Fitting a minibinder to a PaaI family thioesterase

An exposed strand edge offers backbone hydrogen bonds that water can satisfy about as well as a protein can. A binder has to pair with it while also fitting the surrounding side chains. On this PaaI family thioesterase from Micrococcales, those included aromatic rings and an acidic group.

The target sequence was: MSSTTSATNTGAREQVPLAAGPQPVEDWLGATVESQTRGEAILVAKAERRHLNAAGFVHGGVLFAIADCALARAAILPQAGATTWAHISFISPARLGEELVAVARATTEWGANALVDVTVRVGESVVAEFRGQARQLTQ

The starting minibinder, 68 residues long, was: GLDDADQELILEAKKSIDSDNYNGLTTTATMKVDITDDEIIVTVTEKITDEAGVVIKTIKLKHRRRRQ

The predicted pose of the binder on its target:
Amino acid sequence: MSSTTSATNTGAREQVPLAAGPQPVEDWLGATVESQTRGEAILVAKAERRHLNAAGFVHGGVLFAIADCALARAAILPQAGATTWAHISFISPARLGEELVAVARATTEWGANALVDVTVRVGESVVAEFRGQARQLTQ
Amino acid sequence: GLDDADQELILEAKKSIDSDNYNGLTTTATMKVDITDDEIIVTVTEKITDEAGVVIKTIKLKHRRRRQ
């Protein structure tokens, strides 16, 4: 593994400091950034009562939000930008006390845009699959 | 660019996505942001499909705010 707080020396990505401090939606989720590199990000959050739907599982909006935060860390921040569209499939439920892990990877970039895939999992179980388009705003 | 009110609307739209207990049926959701000088519209569409892949329910919500 390479890692310094400075630029790469071999064309491979290096770990860098987090591009931006906590975002309001990350605070709302109780999510922390486990890693952030160019085109990749991992966010984690523990499922708590405030995250649950009426059935007692983690709310679909929470799963969408953590995936979108991971996209933003992978492909937008610290730049200004937005997710212009996203699709999520809810694969299996997540429960109180479980640790949600959102793993984002940019797959295709063009101009100021990136397509980003995010898998949200609990342990080895896939909870949701997400794809969105990130667009950086230059000003 | 997006102002604070735009970001609040987008957050509200994310929170409106709900995978209510449909007894294990597969659900998907999309969010799309359409923004102009005059307004922002965030459209959330949820689809519930049975095991054969047939959509049995569609829920669409629009979150809209004028921009000035």
């Amino acid at each position: 593994m390479s890692s310094t707080t400075s630029a790469t020396n071999t064309g491979a990505r290096e770990q860098v400091p987090l591009a931006a401090g906590p975002q309001p939606v990350e605070d709302w989720l109780g999510a922390t950034v486990e890693s952030q590199t160019r085109g990749e990000a991992i966010l984690v959050a523990k499922a708590e009562r405030r995250h649950l739907n009426a059935a007692g599982f983690v709310h679909g909006g929470v799963l969408f939000a953590i995936a979108d935060c991971a996209l933003a860390r992978a492909a937008i921040l610290p730049q200004a930008g937005a997710t212009t569209w996203a699709h999520i499939s809810f694969i299996s439920p997540a429960r109180l006390g479980e640790e949600l892990v959102a793993v984002a990877r940019a797959t295709t970039e063009w101009g100021a845009n990136a397509l980003v895939d995010v898998t949200v999992r609990v342990g080895e179980s896939v909870v949701a699959e997400f794809r969105g388009q990130a667009r950086q705003l230059t000003q | 660019g997006l102002d604070d009110a735009d970001q609040e609307l987008i957050l509200e739209a994310k929170k409106s996505i709900d995978s209510d207990n449909y007894n294990g049926l597969t659900t998907t959701a999309t969010m799309k942001v359409d923004i102009t000088d005059d307004e922002i519209i965030v459209t959330v569409t949820e689809k519930i499909t049975d095991e054969a892949g047939v959509v049995i329910k569609t829920i669409k919500l629009k979150h809209r705010r004028r921009r000035q």

The binder's first strand ran along the target's, with Thr27, Ala29, Met31 and Val33 making backbone hydrogen bonds to target Phe90, Ile88, Ala86 and Thr84, respectively. Its first helix met target Val25, Trp28, Phe64 and Asp68, and the following loop reached target His59 through Gly61. All structures and binding effects described here came from computation, and none was measured. Each variant was made from, and compared with, the best design so far, called the parent sequence.

Serine in place of binder Ala29 was evaluated for its effect on binding, and the prediction was unfavorable. Alanine had paired with the backbone of target Ile88, whereas the variant could not be placed reliably. Serine can make the same backbone bonds, so its added hydroxyl may have suited the surroundings poorly.

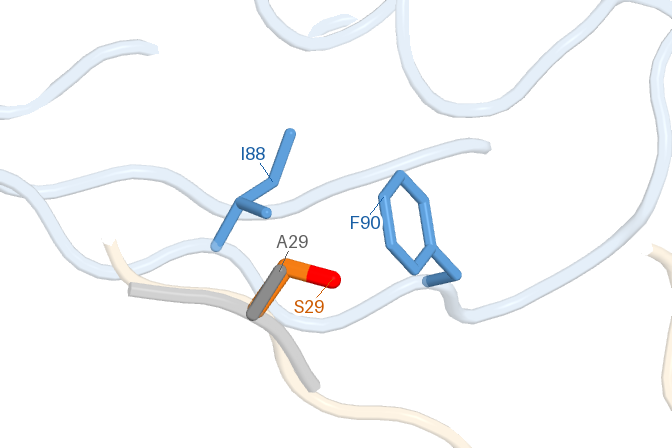
Serine in place of Ala29, overlaid on the parent's pose near target Ile88 and Phe90, with the old side chain gray, the new orange and target residues blue. In every panel, a dashed line is a polar contact in that particular model; the text counts only contacts that most of the models share.

The variant with leucine in place of both Lys14 and Ile17 was predicted to leave the binder less able to bind. Lys14, on the helix, had formed a salt bridge with target Asp68, while Ile17, in the loop, lay against target Gly61, Phe64 and Phe90. No dependable complex emerged, and either mutation could have been responsible.

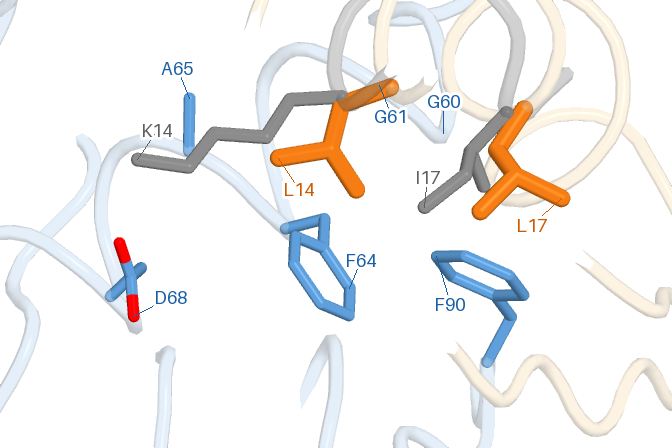
Leucines in place of Lys14 and Ile17, overlaid on the parent's pose near target Phe64, Asp68 and Phe90.

With valine in place of Asn21 and lysine in place of Thr27, the binder's modelled hold was neither tighter nor looser. Loop position 21 had no lasting target contact before or after. Lys27 kept the backbone bond to target Phe90 and also leaned against that residue, but the pair brought no net gain and was dropped.

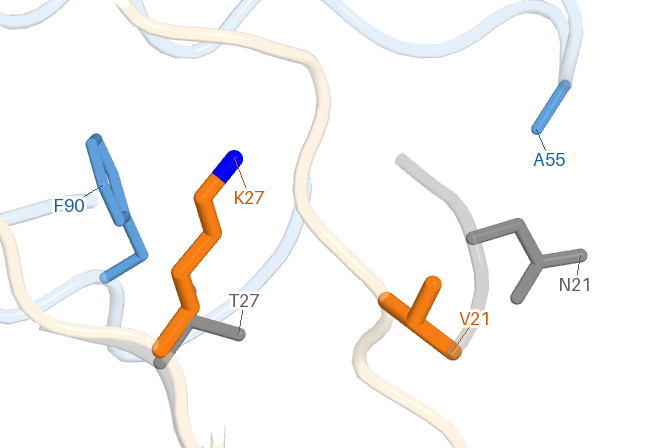
Valine in place of Asn21 and lysine in place of Thr27, with target Ala55 and Phe90.

Carrying tryptophan in place of Ala29, the binder was expected to attach less firmly. The pairing with target Ile88 gave way to an uncertain placement. A bulky indole probably could not fit where a methyl group had sat.

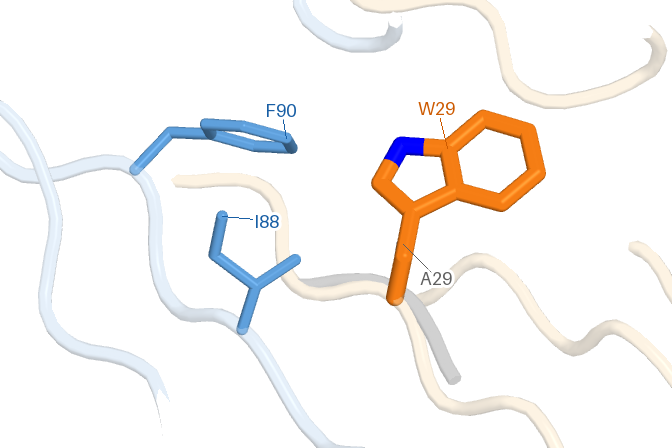
Tryptophan in place of Ala29, with target Ile88 and Phe90.

Arginine in place of Ala29 was assessed, and the computed verdict on binding was unfavorable. Alanine had lain opposite target Ile88, but this variant had no well-defined position. A long, charged side chain was plausibly hard to accommodate among nonpolar neighbors.

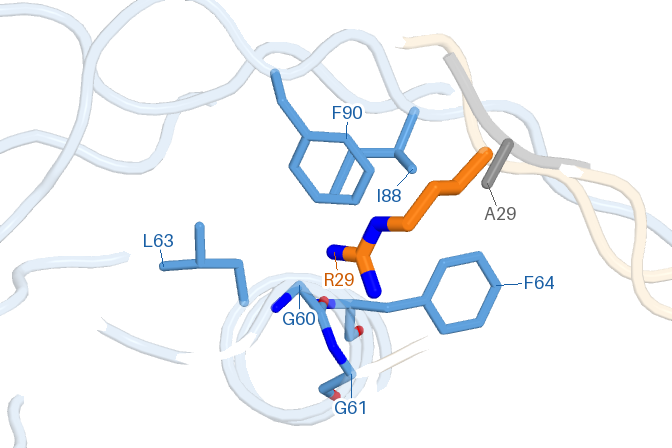
Arginine in place of Ala29, overlaid on the parent's pose near target Leu63, Phe64, Ile88 and Phe90.

Phenylalanine in place of Thr27 was predicted to leave the binder better able to bind. The backbone bond to target Phe90 remained, and the new side chain rested against that residue. Neighboring aromatic rings can shield each other from water, which may explain the gain. This variant became the parent sequence.

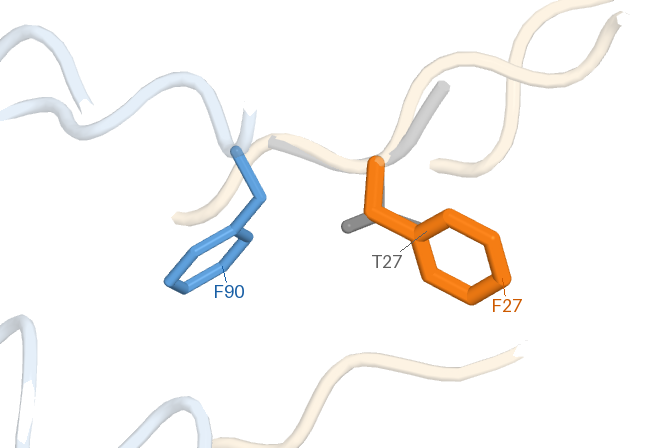
Phenylalanine in place of Thr27, with target Phe90.

Tyrosine in place of Phe27, together with threonine in place of Ala29, made the computed hold far looser. The parent's residues had paired with target Phe90 and Ile88, but the variant yielded no trustworthy arrangement. Both mutations added a hydroxyl to the same face of the strand, and their effects could not be separated.

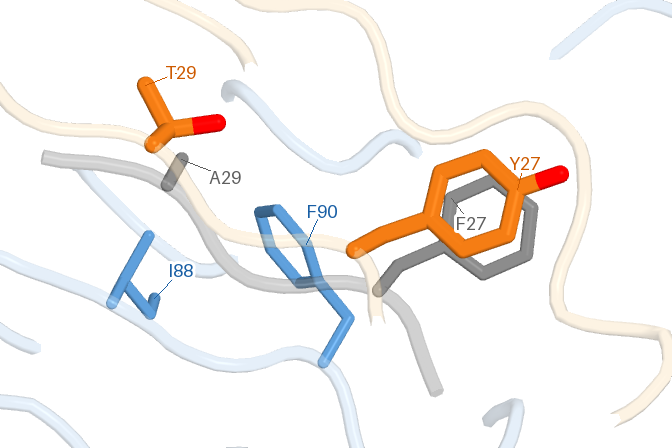
Tyrosine in place of Phe27 and threonine in place of Ala29, with target Ile88 and Phe90.

With alanine in place of Val33, the binder was expected to attach far less firmly. Valine had made a backbone bond to target Thr84, and the variant's placement was unreliable. Alanine can make that bond too, so the cost may have come from losing a branched side chain that favors strand geometry.

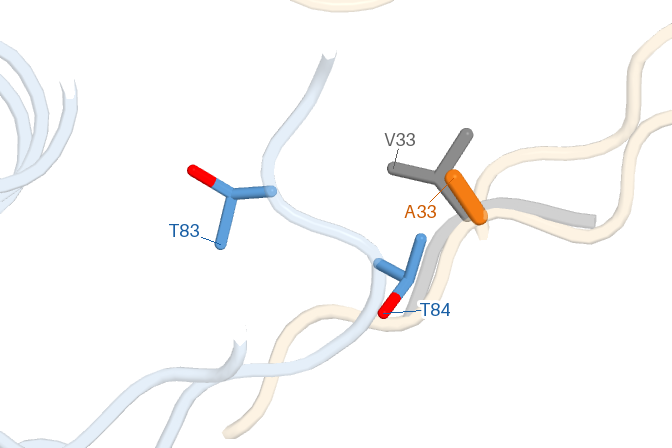
Alanine in place of Val33, with target Thr83 and Thr84.

Leucine in place of Ala29 was evaluated, and the predicted effect on binding was strongly unfavorable. Where alanine had paired with target Ile88, no convincing complex remained. Leucine is nonpolar, so hydrophobic character was apparently not enough without the appropriate size.

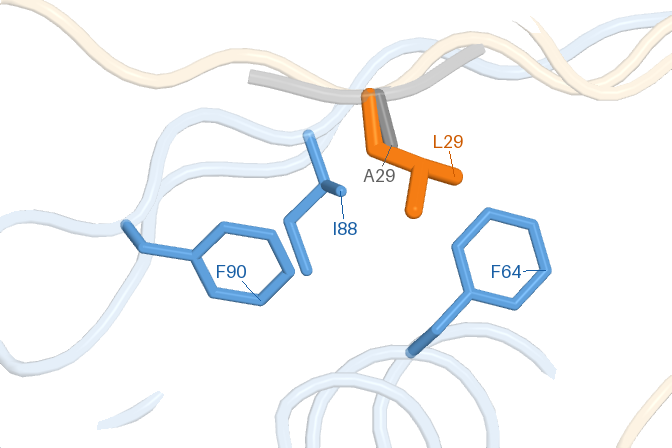
Leucine in place of Ala29, with target Phe64, Ile88 and Phe90.

The variant with leucine in place of Ile17 was modelled as much less able to bind. Isoleucine had touched target Phe64 and Phe90 while its backbone bonded to target His59 and Gly61. With leucine, the binding geometry became uncertain. The two residues are isomers, which suggested that the position of the branch mattered.

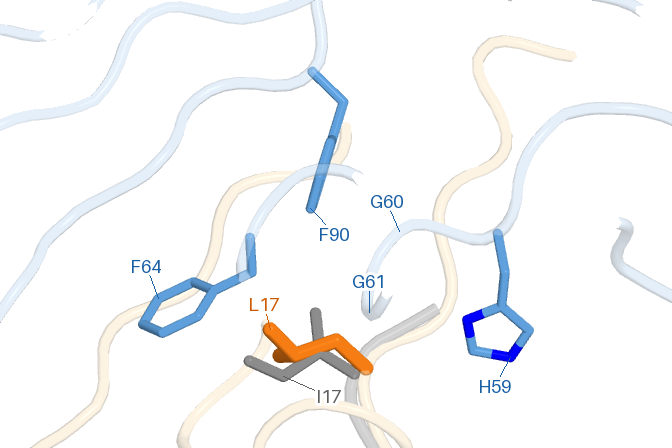
Leucine in place of Ile17, with target His59, Gly61, Phe64 and Phe90.

Phenylalanine in place of His63 tightened the binder's predicted hold. Neither residue, on the third strand, kept steady contact with the target. Elsewhere, binder Asn21 came against target Phe90 and binder Lys32 left target Trp85. These shifts did not clearly explain the gain, which may have arisen within the binder's own fold. Phe63 joined Phe27 in the parent sequence.

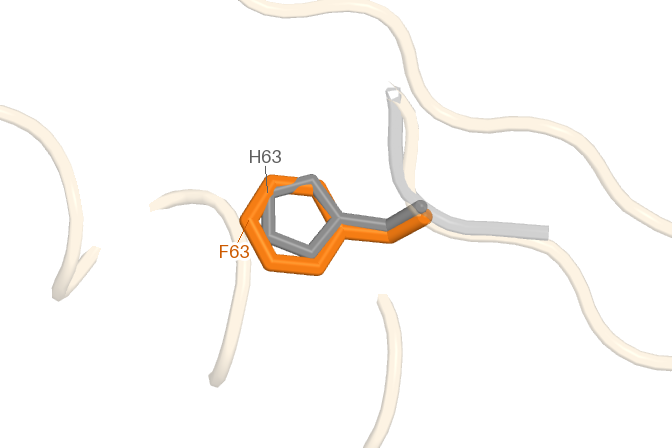
Phenylalanine in place of His63, with no target residue close enough to draw.

Carrying glycine in place of Ala29, the binder was expected to attach much less firmly. The backbone bond to target Ile88 survived, so the contacts did not account for the loss. Removing the methyl group may have left a gap or made the strand too flexible. Going smaller had now failed, as had going larger.

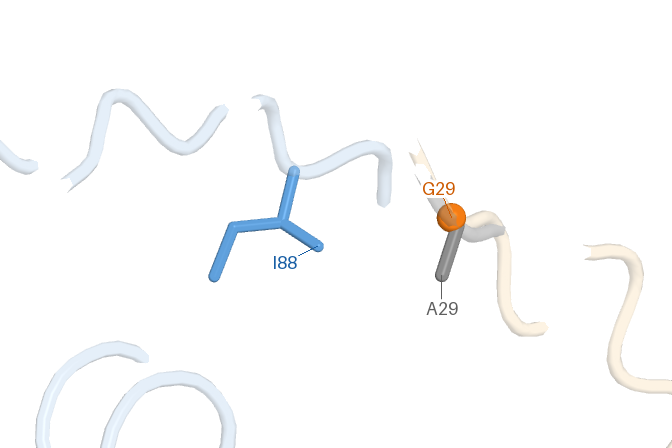
Glycine in place of Ala29, with target Ile88.

Aspartate in place of Leu11 was assessed, and the binding prediction was strongly unfavorable. Leucine, on the helix, had rested on target Trp28, whereas aspartate only grazed target Val25. Binder Lys32 regained target Trp85 without making up the loss. A short, charged side chain was probably a poor cover for this nonpolar patch.

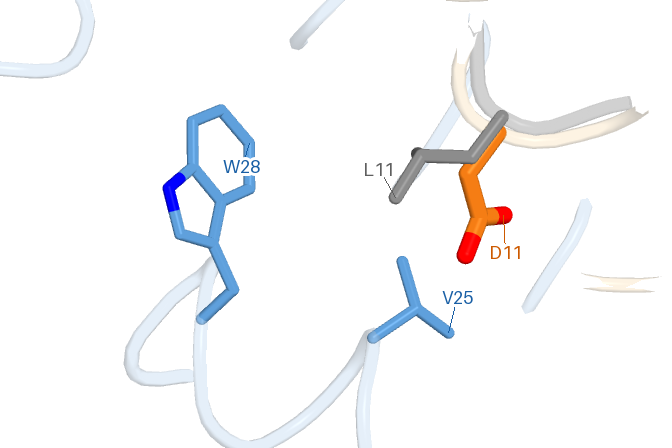
Aspartate in place of Leu11, with target Val25 and Trp28.

The variant with leucine in place of Tyr22 and tyrosine in place of Phe27 was predicted to be far less able to bind. In the loop, Tyr22 had lain against target Phe57, but leucine found no regular partner. Tyr27 kept the contacts with target Phe90, although binder Asn21 lost its own. This comparison alone could not apportion the damage.

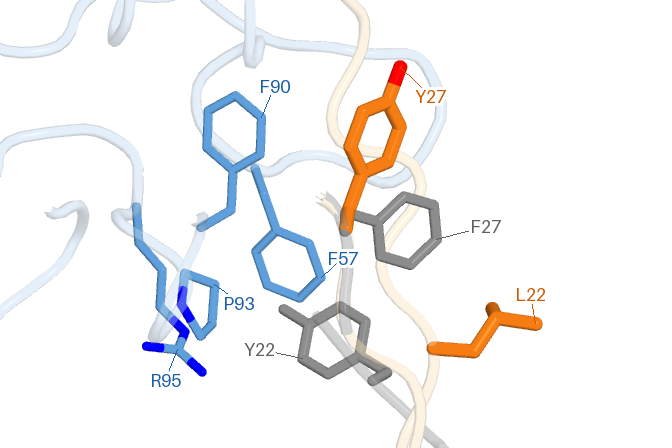
Leucine in place of Tyr22 and tyrosine in place of Phe27, with target Phe57, Phe90 and Pro93.

With threonine in place of Ile17 and serine in place of Ala29, the modelled hold was far looser. Ile17 had met target Phe64 and Phe90, and Ala29 had paired with target Ile88, but the variant could not be positioned with confidence. Both mutations brought hydroxyls toward a nonpolar surface, and either may have hurt.

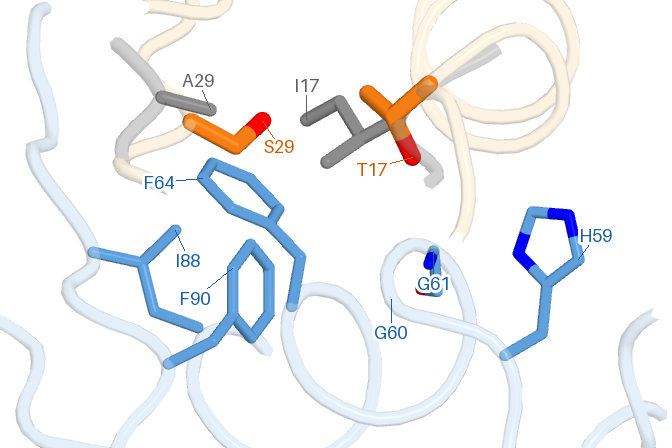
Threonine in place of Ile17 and serine in place of Ala29, overlaid on the parent's pose near target Phe64, Ile88 and Phe90.

Bearing leucine in place of Phe27, the binder was expected to attach less firmly. Leucine still bonded to and touched target Phe90, and binder Lys32 regained target Trp85. However, binder Asp18, Ser19 and Asn21 lost their respective contacts with target His59, Asn53 and Phe90. The flat ring may have helped to seat that loop.

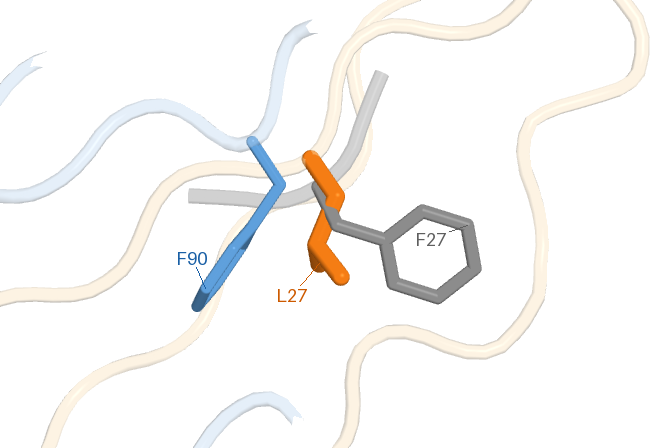
Leucine in place of Phe27, with target Phe90.

Tyrosine in place of Phe27 was evaluated alone, and the computed effect on binding was unfavorable. Contacts with target Phe90 persisted and binder Lys32 reached target Trp85, but binder Asp18 left target His59. The hydroxyl may have disturbed the nearby loop. The penalty was smaller than when Tyr22 was also replaced, suggesting that the mutation there had carried its own cost.

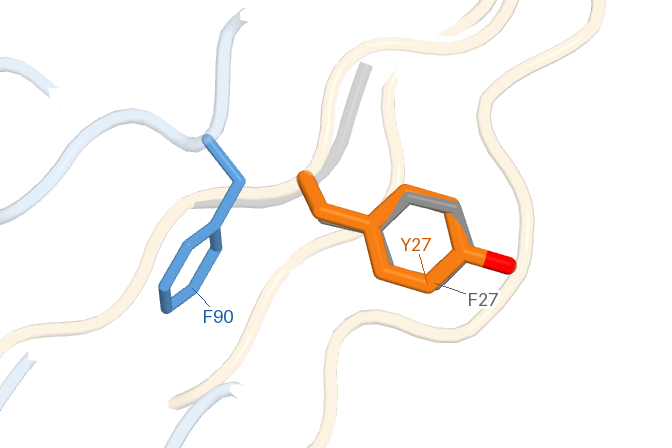
Tyrosine in place of Phe27, with target Phe90.

Leucine in place of Ile17, with valine in place of Met31, was predicted to leave the binder much less able to bind. Both original side chains had touched target Phe64, and the variant gave no reliable complex. Leucine at position 17 had already been very costly alone, so valine's effect remained unknown.

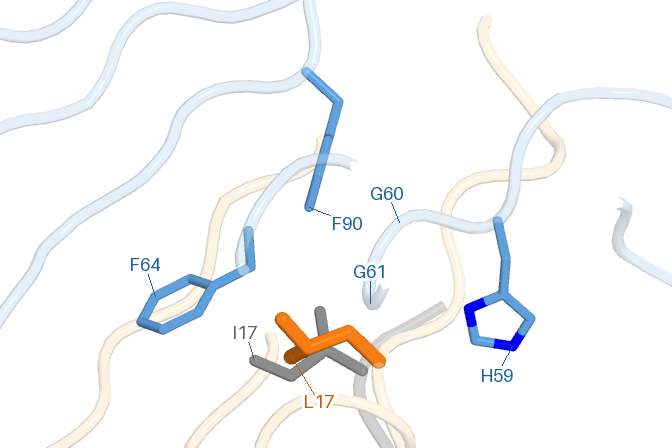
Leucine in place of Ile17, with target His59, Gly61, Phe64 and Phe90.

Tyrosine in place of Lys14, with glutamine in place of Glu46, made the predicted hold far tighter. Tyrosine kept lysine's packing against target Phe64, Ala65 and Asp68, exchanged the Asp68 salt bridge for a hydrogen bond, and reached target Val25. Binder Ile17 gained packing against target Gly61, while binder Asn21 left target Phe90. Position 46, on the second strand, had no lasting target contact in either form. A ring that covered nonpolar surface while satisfying the carboxylate was a plausible explanation, but neither mutation was tested alone. Both were kept.

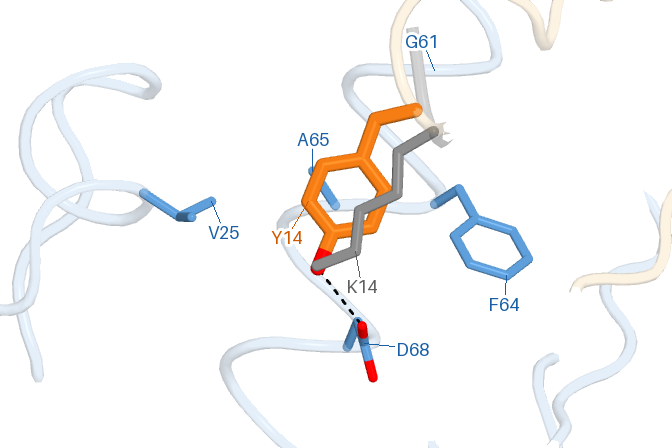
Tyrosine in place of Lys14, with target Val25, Phe64, Ala65 and Asp68.

The best design therefore carried Tyr14, Phe27, Gln46 and Phe63. It was predicted to bind far better than the starting design, and its interface was modelled with confidence.

Its sequence was: GLDDADQELILEAYKSIDSDNYNGLTFTATMKVDITDDEIIVTVTQKITDEAGVVIKTIKLKFRRRRQ

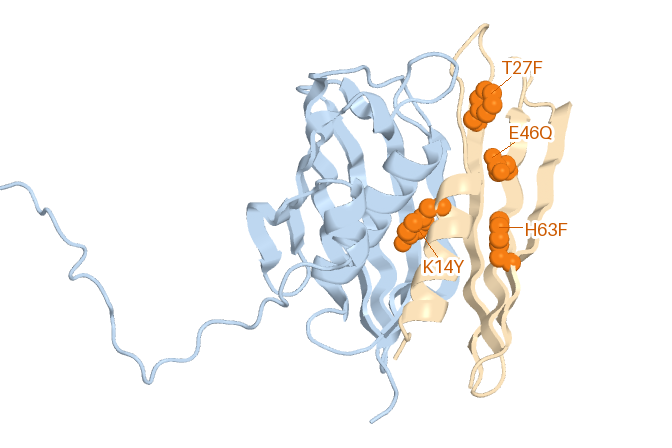
The whole final complex, with the target pale blue, the binder pale orange and side chains that differ from the start as orange spheres.

Overall, the predictions favored a binder strand paired with the target from Thr84 to Phe90. That strand did best with phenylalanine at position 27 against target Phe90, alanine at 29 and valine at 33, while Met31 lay against target Phe64. Beside it, they favored isoleucine at binder position 17 against target Phe64 and Phe90, and nonpolar leucine at 11 against target Trp28. Tyrosine at 14, spanning target Val25, Phe64 and Asp68, was favored jointly with glutamine at 46, and phenylalanine at 63 helped from outside the interface. The predictions argued against anything larger or smaller than alanine at 29, leucine at 17, aspartate at 11, alanine at 33, and trading the plain aromatic ring at 27 for leucine or tyrosine.